# Binder swaps against an AlpA family transcriptional regulator

The target is an AlpA family transcriptional regulator from Cyclobacteriaceae.

Target sequence: MSSNIRITRVCQYCGDSFTAKTTVTKFCGDNCAKKAYKLRKKEEKVLHSHHETALAINQSWHNANQKGFLNVKETCILMGVSRTTLWRLVKNESLGVKEIGRKRIFRKTDIDSFMNQ

Starting minibinder sequence: SEDERVELMFAKLLYDNNLYGIVLYGSRSEIESVISKIREFGRKYPKYAENARNMVLYAEHRLQ

A model of the two together, with the target as the first chain:
């Protein structure tokens, strides 16, 4: 490879034009290369975290979705709402609740009807 | 309250579209459709803009 090649390229991190010795040089210098590496590593961690979250939520949701009667926690999972929002829906009679002993139970069909209105 | 209404709208978006199942296992066309809906929701409701951006980032990675 000829060391005399001088080519104008655009830095893939900062976007500035620079003179490169090769047609494949990606960054204008070591500082931008290091910043690009750190950014890529941060993005990889974020993607991994989102994947783990998606798996957990999807599994919990399907487990709740298979039940005809759900407790408070399962109902929040299925509907994707906070407990505060759930209790307000109960208080204003938008969503029915059954009390069986000390337990509060929600009927799946009532949840589906509310969510599909 | 407006915050609760927006929360319920987002909950319905997730519920109606099987969002987490589609970003995990969906086809390209299913993922692209969900991305469009999430993006529009984040644009309309600033409270959800960061959440929408993060979900879109993950979903777009799945399309690569």
């Amino acid at each position: 490879m000829s060391s005399n090649i001088r080519i104008t390229r655009v830095c893939q991190y900062c976007g500035d034009s620079f003179t490169a010795k090769t047609t494949v040089t990606k960054f204008c210098g070591d500082n931008c290369a290091k910043k690009a590496y750190k950014l890529r590593k941060k993005e990889e961690k974020v993607l991994h975290s989102h994947h783990e979250t998606a798996l957990a939520i999807n599994q919990s949701w399907h487990n709740a979705n298979q039940k005809g009667f759900l407790n408070v926690k399962e109902t929040c999972i299925l509907m994707g709402v906070s407990r505060t929002t759930l209790w307000r829906l109960v208080k204003n009679e938008s969503l029915g609740v059954k009390e069986i002993g000390r337990k509060r139970i929600f009927r799946k069909t009532d949840i589906d009807s509310f969510m599909n209105q | 309250s407006e915050d609760e209404r927006v929360e319920l709208m987002f909950a319905k978006l997730l519920y109606d579209n099987n969002l987490y199942g589609i970003v995990l296992y969906g086809s390209r066309s299913e993922i692209e459709s969900v991305i469009s809906k999430i993006r529009e929701f984040g644009r309309k409701y600033p409270k959800y803009a960061e959440n929408a951006r993060n979900m879109v980032l993950y979903a777009e990675h799945r399309l690569q």

All structures and binding effects described here are computed, not measured.

## Step 1: Tyr15Gly

Tyr15Gly removes a side chain on binder helix 1 that rests against target Trp61, Leu78 and Met115 and hydrogen-bonds to Asp112. With this swap, the binder is predicted to grip the target worse than the starting design, which remains the reference, the best design so far. The variant cannot be placed reliably. Glycine probably leaves a hydrophobic patch uncovered and may also loosen the helix.

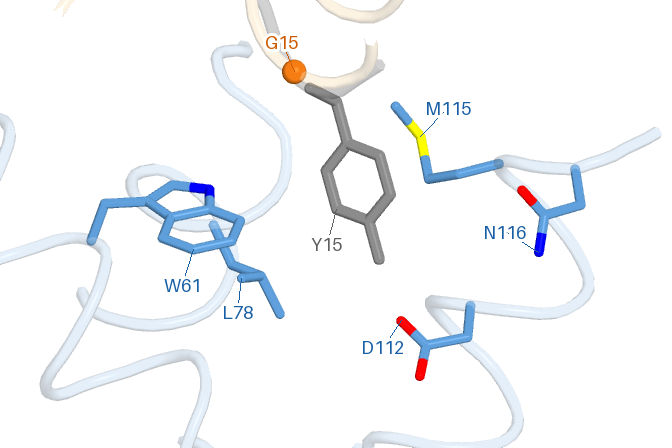
Tyr15Gly, with the old side chain in gray, the new residue in orange, and target Trp61, Leu78, Asp112 and Met115 in blue. The close-ups each come from a single predicted structure, whose polar contacts are dashed; the text counts only contacts that most of the models share.

## Step 2: Glu7Asn

Glu7Asn shortens and neutralizes a helix 1 residue that hydrogen-bonds to target Ser82, including its backbone, and to Thr85. Here the swap keeps predicted binding about steady, and the reference retains Glu7. Asn7 makes no lasting target contact, which suggests that these hydrogen bonds add little net strength, perhaps because water can replace them.

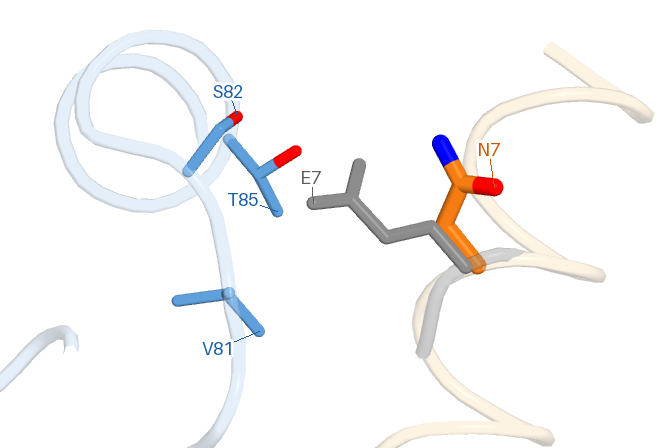
Glu7Asn beside target Val81, Ser82 and Thr85.

## Step 3: Tyr20Glu

Tyr20Glu replaces a ring on binder helix 2 that lies against target Ala54, Ile57 and Asn58. The swap is predicted to make a much looser binder than the reference and is dropped. No dependable bound arrangement emerges. A charged carboxylate is probably a poor substitute for an aromatic ring on this largely nonpolar surface.

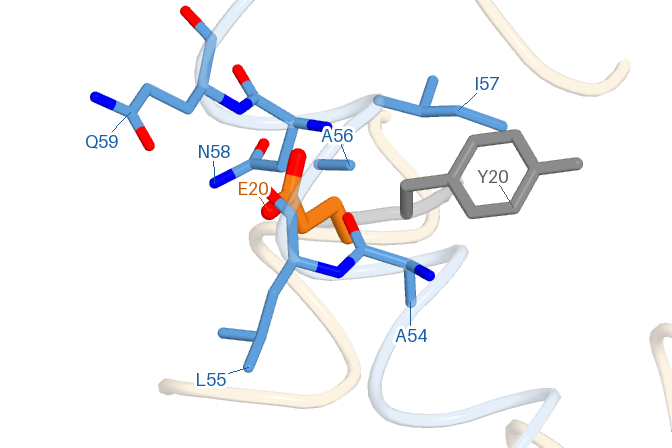
Tyr20Glu laid onto the earlier design's pose, near target Ala54, Ile57 and Asn58.

## Step 4: Lys12Glu

Lys12Glu reverses the charge of a helix 1 residue that leans on target Met115. In the computed comparison, the binder underperforms the reference, so Lys12 stays. The new contacts are uncertain. Glutamate offers less hydrocarbon to the methionine, and its charge may be unwelcome near the target's C-terminus.

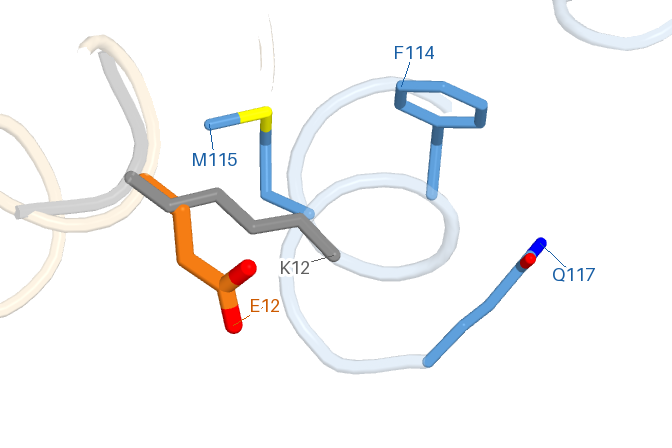
Lys12Glu beside target Phe114, Met115 and Gln117.

## Step 5: Asn51Glu

Asn51Glu alters a position on binder helix 4 that has no persistent contact with the target. With this swap, the binder is predicted to grip the target far better, and it becomes the reference. Glu51 also stays clear of the target, while binder Ala11 now sits against target Gly80. The contacts do not readily explain so large a gain. Glutamate favors helices more than asparagine does and may steady the fold.

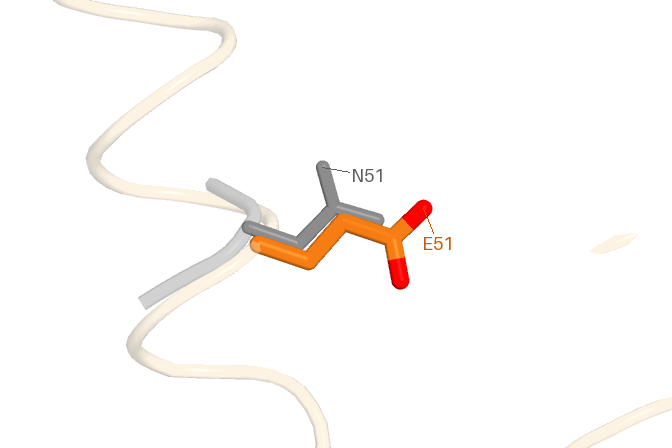
Asn51Glu, with no target residue close enough to be drawn.

## Step 6: Leu8Trp

Leu8Trp enlarges a helix 1 side chain nestled among target Thr85, Leu89 and Phe114. Here the swap sharply lowers predicted binding, and Leu8 is kept. The variant finds no reliable position on the target. Although tryptophan is hydrophobic, its rigid indole is probably too bulky for a space that accommodates leucine.

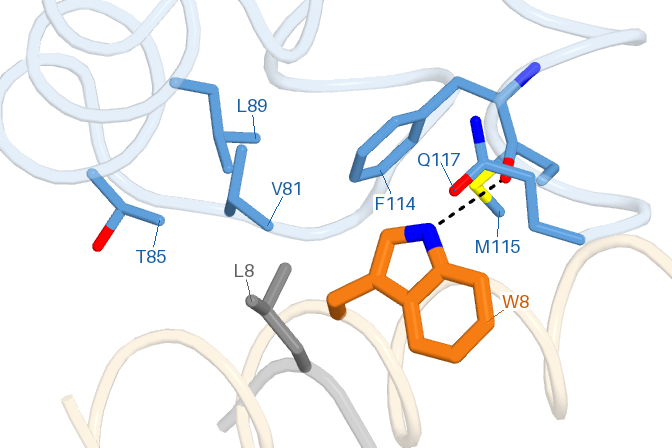
Leu8Trp among target Val81, Thr85, Leu89 and Phe114.

## Step 7: Ala11Gln, Tyr15Asn and Asp16Trp

Ala11Gln, Tyr15Asn and Asp16Trp all fall on helix 1. In the reference, Ala11 meets target Gly80, Tyr15 engages target Trp61, Leu78, Asp112 and Met115, and Asp16 grazes target Met115 and Asn116. Together the swaps are predicted to make a much looser binder, and none is kept. The bound arrangement is uncertain. Losing the tyrosine ring is a plausible cost, given step 1, but this comparison cannot separate the swaps.

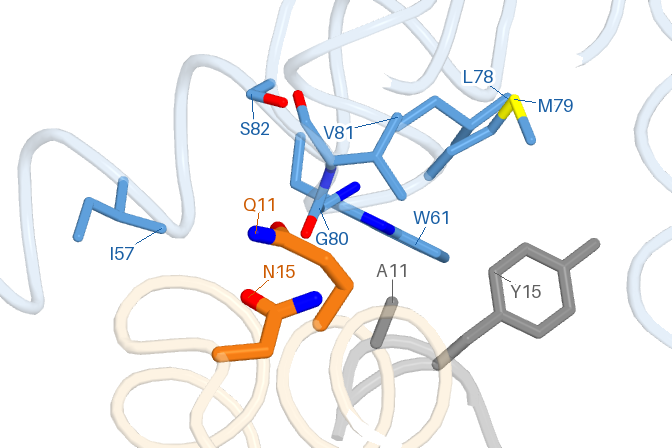
Tyr15Asn and Ala11Gln laid onto the earlier design's pose, near target Trp61, Leu78 and Gly80.

## Step 8: Ala11Gln

Ala11Gln, now alone, lengthens the small side chain facing target Gly80. As modelled, the binder underperforms the reference by a wide margin, so Ala11 stays. Gln11 touches Gly80 and hydrogen-bonds to its backbone, and binder Lys12 gains packing against target Phe114 and Met115. However, binder Glu7 loses its hydrogen bonds to target Ser82 and Thr85. Since those bonds seem dispensable in step 2, their loss may be a symptom of glutamine disturbing the close seating of the helix.

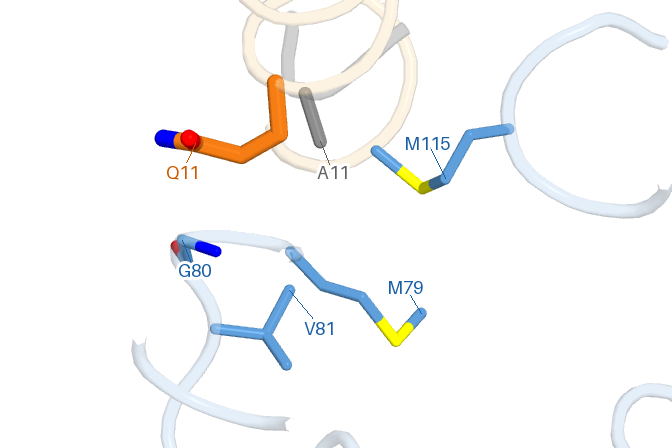
Ala11Gln beside target Met79, Gly80 and Val81.

## Step 9: Glu7Arg, Leu57Ser and Tyr58His

Glu7Arg changes the partner of target Ser82 and Thr85, while Leu57Ser and Tyr58His alter binder helix 4. There, Leu57 brushes target Leu47, and Tyr58 lies against target His50 and His51, hydrogen-bonding to the latter. With these swaps, the binder is predicted to grip the target far worse, and the reference stands. No trustworthy placement results. Disturbing both ends of the interface may be responsible, but no single swap can be blamed.

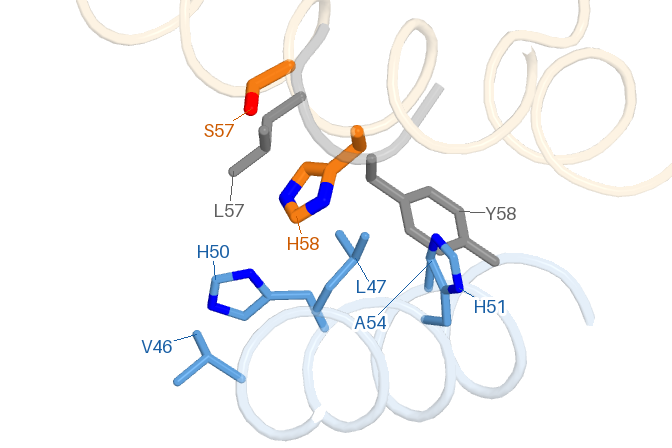
Tyr58His and Leu57Ser near target Leu47, His50 and His51.

## Step 10: Tyr58Phe

Tyr58Phe removes only the hydroxyl from the ring that meets target His50 and His51. Here the swap lowers predicted binding and is not kept. Phe58 still rests on both histidines, but the hydrogen bond to His51 disappears, as does the contact of binder Leu8 with target Phe114. A polar partner for His51 therefore appears useful beyond the ring's packing.

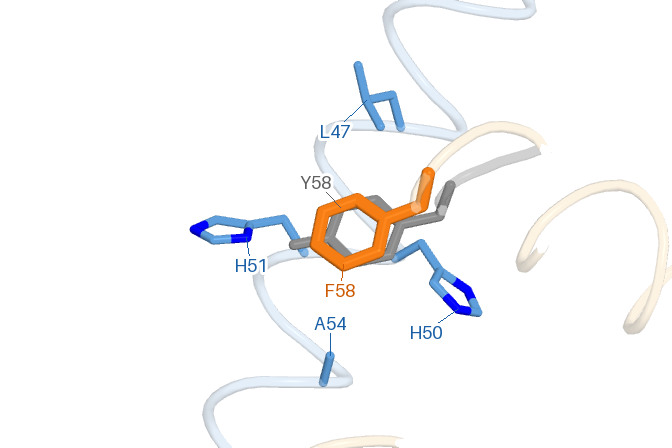
Tyr58Phe beside target Leu47, His50, His51 and Ala54.

## Step 11: Glu7Asp, Asn17Tyr and Tyr25Phe

Glu7Asp shortens the side chain bonded to target Ser82 and Thr85. Asn17Tyr changes a helix 1 position without stable target contact, and Tyr25Phe a helix 2 ring that skims target Leu55 and Asn58. The set is predicted to make a much looser binder than the reference and is dropped. Asp7 and Tyr17 hold no lasting contacts, Phe25 remains marginal, and binder Leu8 leaves target Phe114. Given step 2, the lost Glu7 bonds alone seem insufficient to explain the decline.

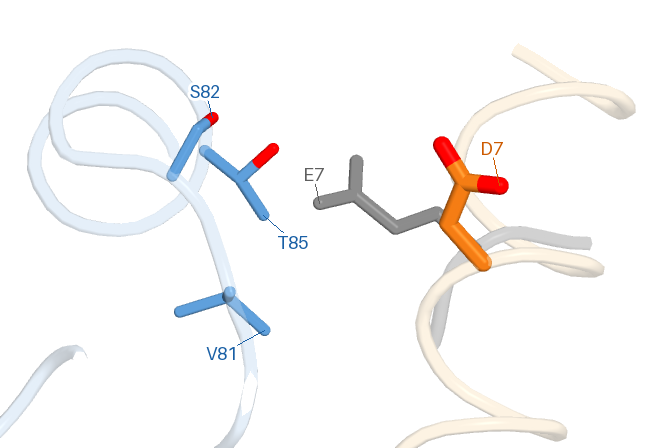
Glu7Asp beside target Val81, Ser82 and Thr85.

## Step 12: Val23His, Tyr25Lys and Leu57Lys

Val23His, Tyr25Lys and Leu57Lys make binder helices 2 and 4 more polar. Val23 has no regular target partner, Tyr25 skims target Leu55 and Asn58, and Leu57 brushes target Leu47. In the prediction, the binder falls far short of the reference, which is retained. None of the new residues engages the target steadily. Binder Tyr20 leaves target Ala54 and Ile57, and the helix 1 contacts shift. The replaced residues may support the binder's own fold, and through it the interface.

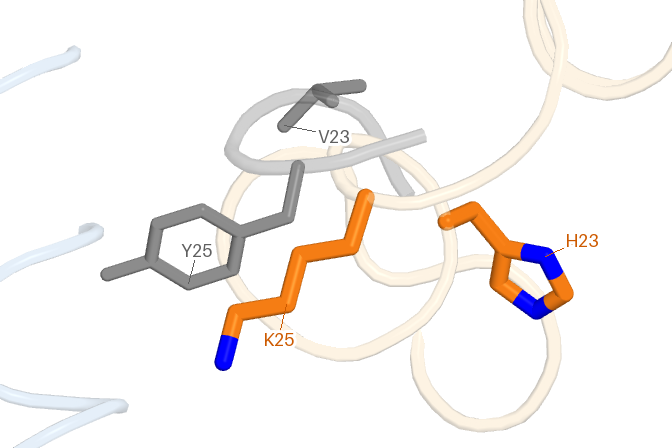
Val23His and Tyr25Lys, with the old binder laid onto the new pose and no target residue close enough to be drawn.

## Step 13: Leu24Lys, Glu50Gly and Leu57Lys

Leu24Lys replaces a helix 2 residue seated on target Ala54, Leu55 and Asn58. On helix 4, Glu50Gly changes a position without stable target contact, and Leu57Lys one that brushes target Leu47. With these swaps, the binder is predicted to grip the target far worse, and none is carried forward. Lys24 reaches target His62, binder Tyr20 moves from target Ala54 toward Trp61 and His62, and binder Ala11 and Tyr15 lose target Gly80 and Trp61, respectively. Gly50 and Lys57 stay off the target and might weaken helix 4, although the cause is not isolated.

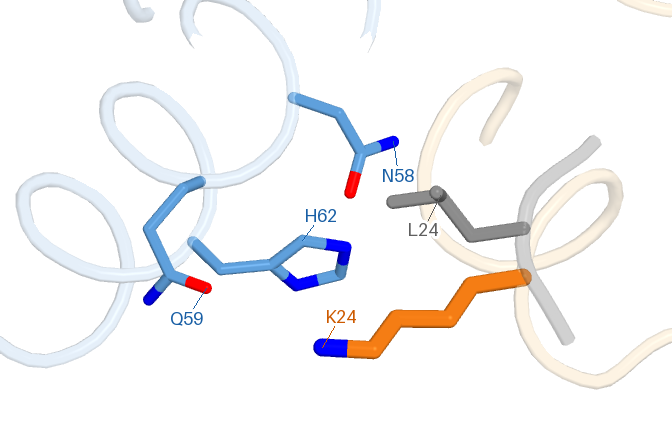
Leu24Lys near target Asn58, Gln59 and His62, with the old binder laid onto the new pose.

## Step 14: Asn54Asp

Asn54Asp puts a negative charge on a helix 4 residue that rests against target His50. Here the swap lowers predicted binding, so Asn54 stays. Asp54 only grazes the histidine. Because the side chains are similar in size, the added charge or the loss of the amide's hydrogen-bond donor is the likelier cause.

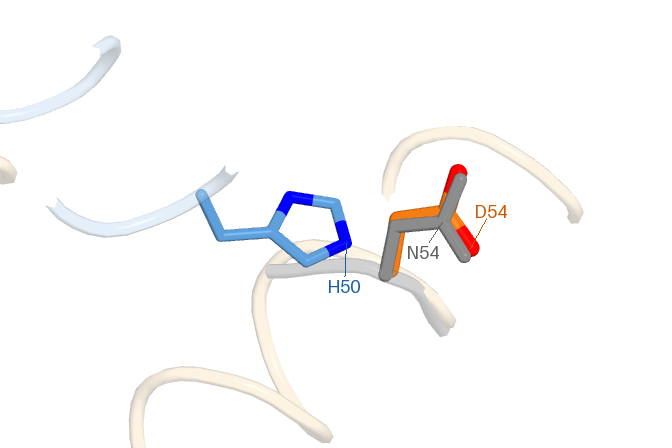
Asn54Asp beside target His50.

## Step 15: Asp16Arg

Asp16Arg lengthens a helix 1 residue in faint contact with target Met115 and Asn116 and reverses its charge. The swap is predicted to make a tighter binder, and it joins Glu51 in the new reference. Arg16 hydrogen-bonds to the backbone of target Met115 and Gln117. Binder Lys12 trades a hydrogen bond to the Met115 backbone for packing against target Phe114 and Met115, while binder Leu8 and Ala11 lose target Thr85 and Gly80, respectively. A long, positive donor probably suits the exposed carbonyls at the target's C-terminal end.

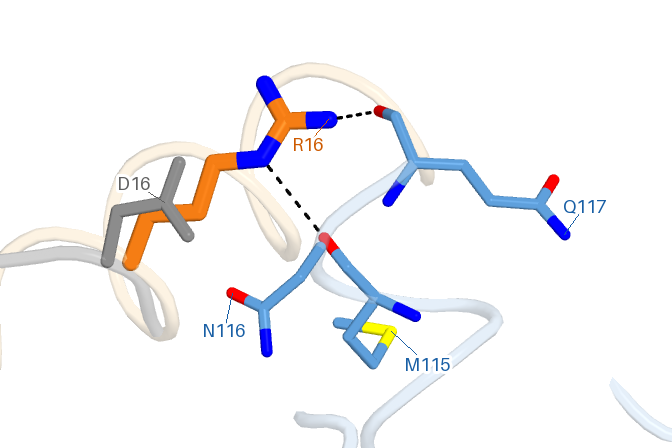
Asp16Arg beside target Met115, Asn116 and Gln117.

## Step 16: Leu19Phe, Leu24Lys and Tyr58Glu

Leu19Phe changes a helix 2 position with no lasting target contact. Leu24Lys replaces the residue on target Ala54, Leu55 and Asn58, and Tyr58Glu the ring on target His50 and His51. As modelled, the binder outperforms the reference and replaces it.

Phe19 stays off the target, Lys24 lies against target His62, and Glu58 touches target His51 and Ala54 while preserving the hydrogen bond to His51 that Phe58 lacks. Binder Tyr20 shifts from target Ala54 to Asn58 and Trp61, binder Tyr15 trades packing on target Trp61 for Asp112, and binder His61 leaves target Leu47. This reseating may help, but no swap earns individual credit, and Leu24Lys also appears in the unfavorable set of step 13.

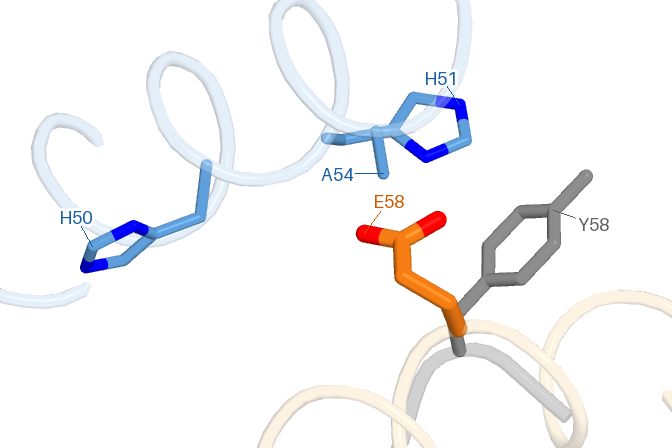
Tyr58Glu near target His50, His51 and Ala54, with the old binder laid onto the new pose.

## Final design: Asp16Arg, Leu19Phe, Leu24Lys, Asn51Glu and Tyr58Glu

The design from step 16 is the best overall. It is predicted to bind far better than the starting design, and its interface is modelled with confidence.

Final sequence: SEDERVELMFAKLLYRNNFYGIVKYGSRSEIESVISKIREFGRKYPKYAEEARNMVLEAEHRLQ

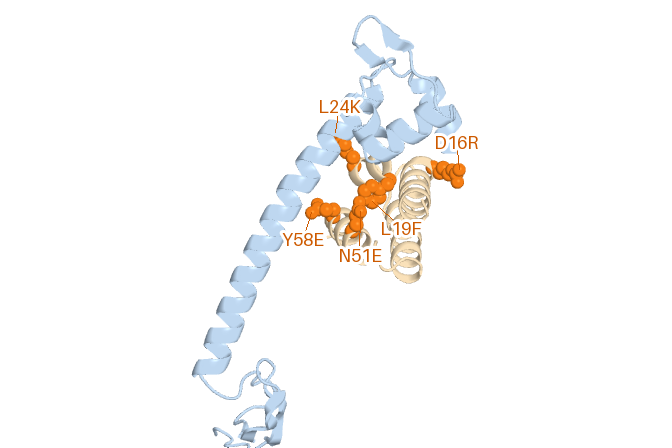
The whole final complex, with the target in pale blue, the binder in pale orange and the side chains that differ from the start as orange spheres.

## What the target wants from a binder

The predictions favor a closely seated helix 1 with well-sized hydrophobic side chains: Leu8 against target Leu89 and Phe114, and Tyr15 against target Leu78, Ile111 and Met115, with a hydrogen bond to Asp112. They favor a small residue at binder position 11 and long, positive residues at positions 12 and 16, facing the target's C-terminal end. Binder Glu4 forms a salt bridge with target Arg88, though its value is untested, and Glu7 tolerates asparagine in the starting design.

Elsewhere, they favor an aromatic residue at binder position 20, against target Ile57, Asn58 and Trp61, a hydrogen-bonding partner for target His51 at binder position 58, and a neutral amide at binder position 54. Binder Glu51 gives a large predicted gain without steady target contact, so positions outside the interface also deserve attention.

The predictions disfavor added bulk at binder positions 8 and 11, loss of the rings at 15 and 20, and acidic residues at 12, 16, 20 and 54. Every set that makes binder Leu57 polar also fares much worse, although that change is never tested alone.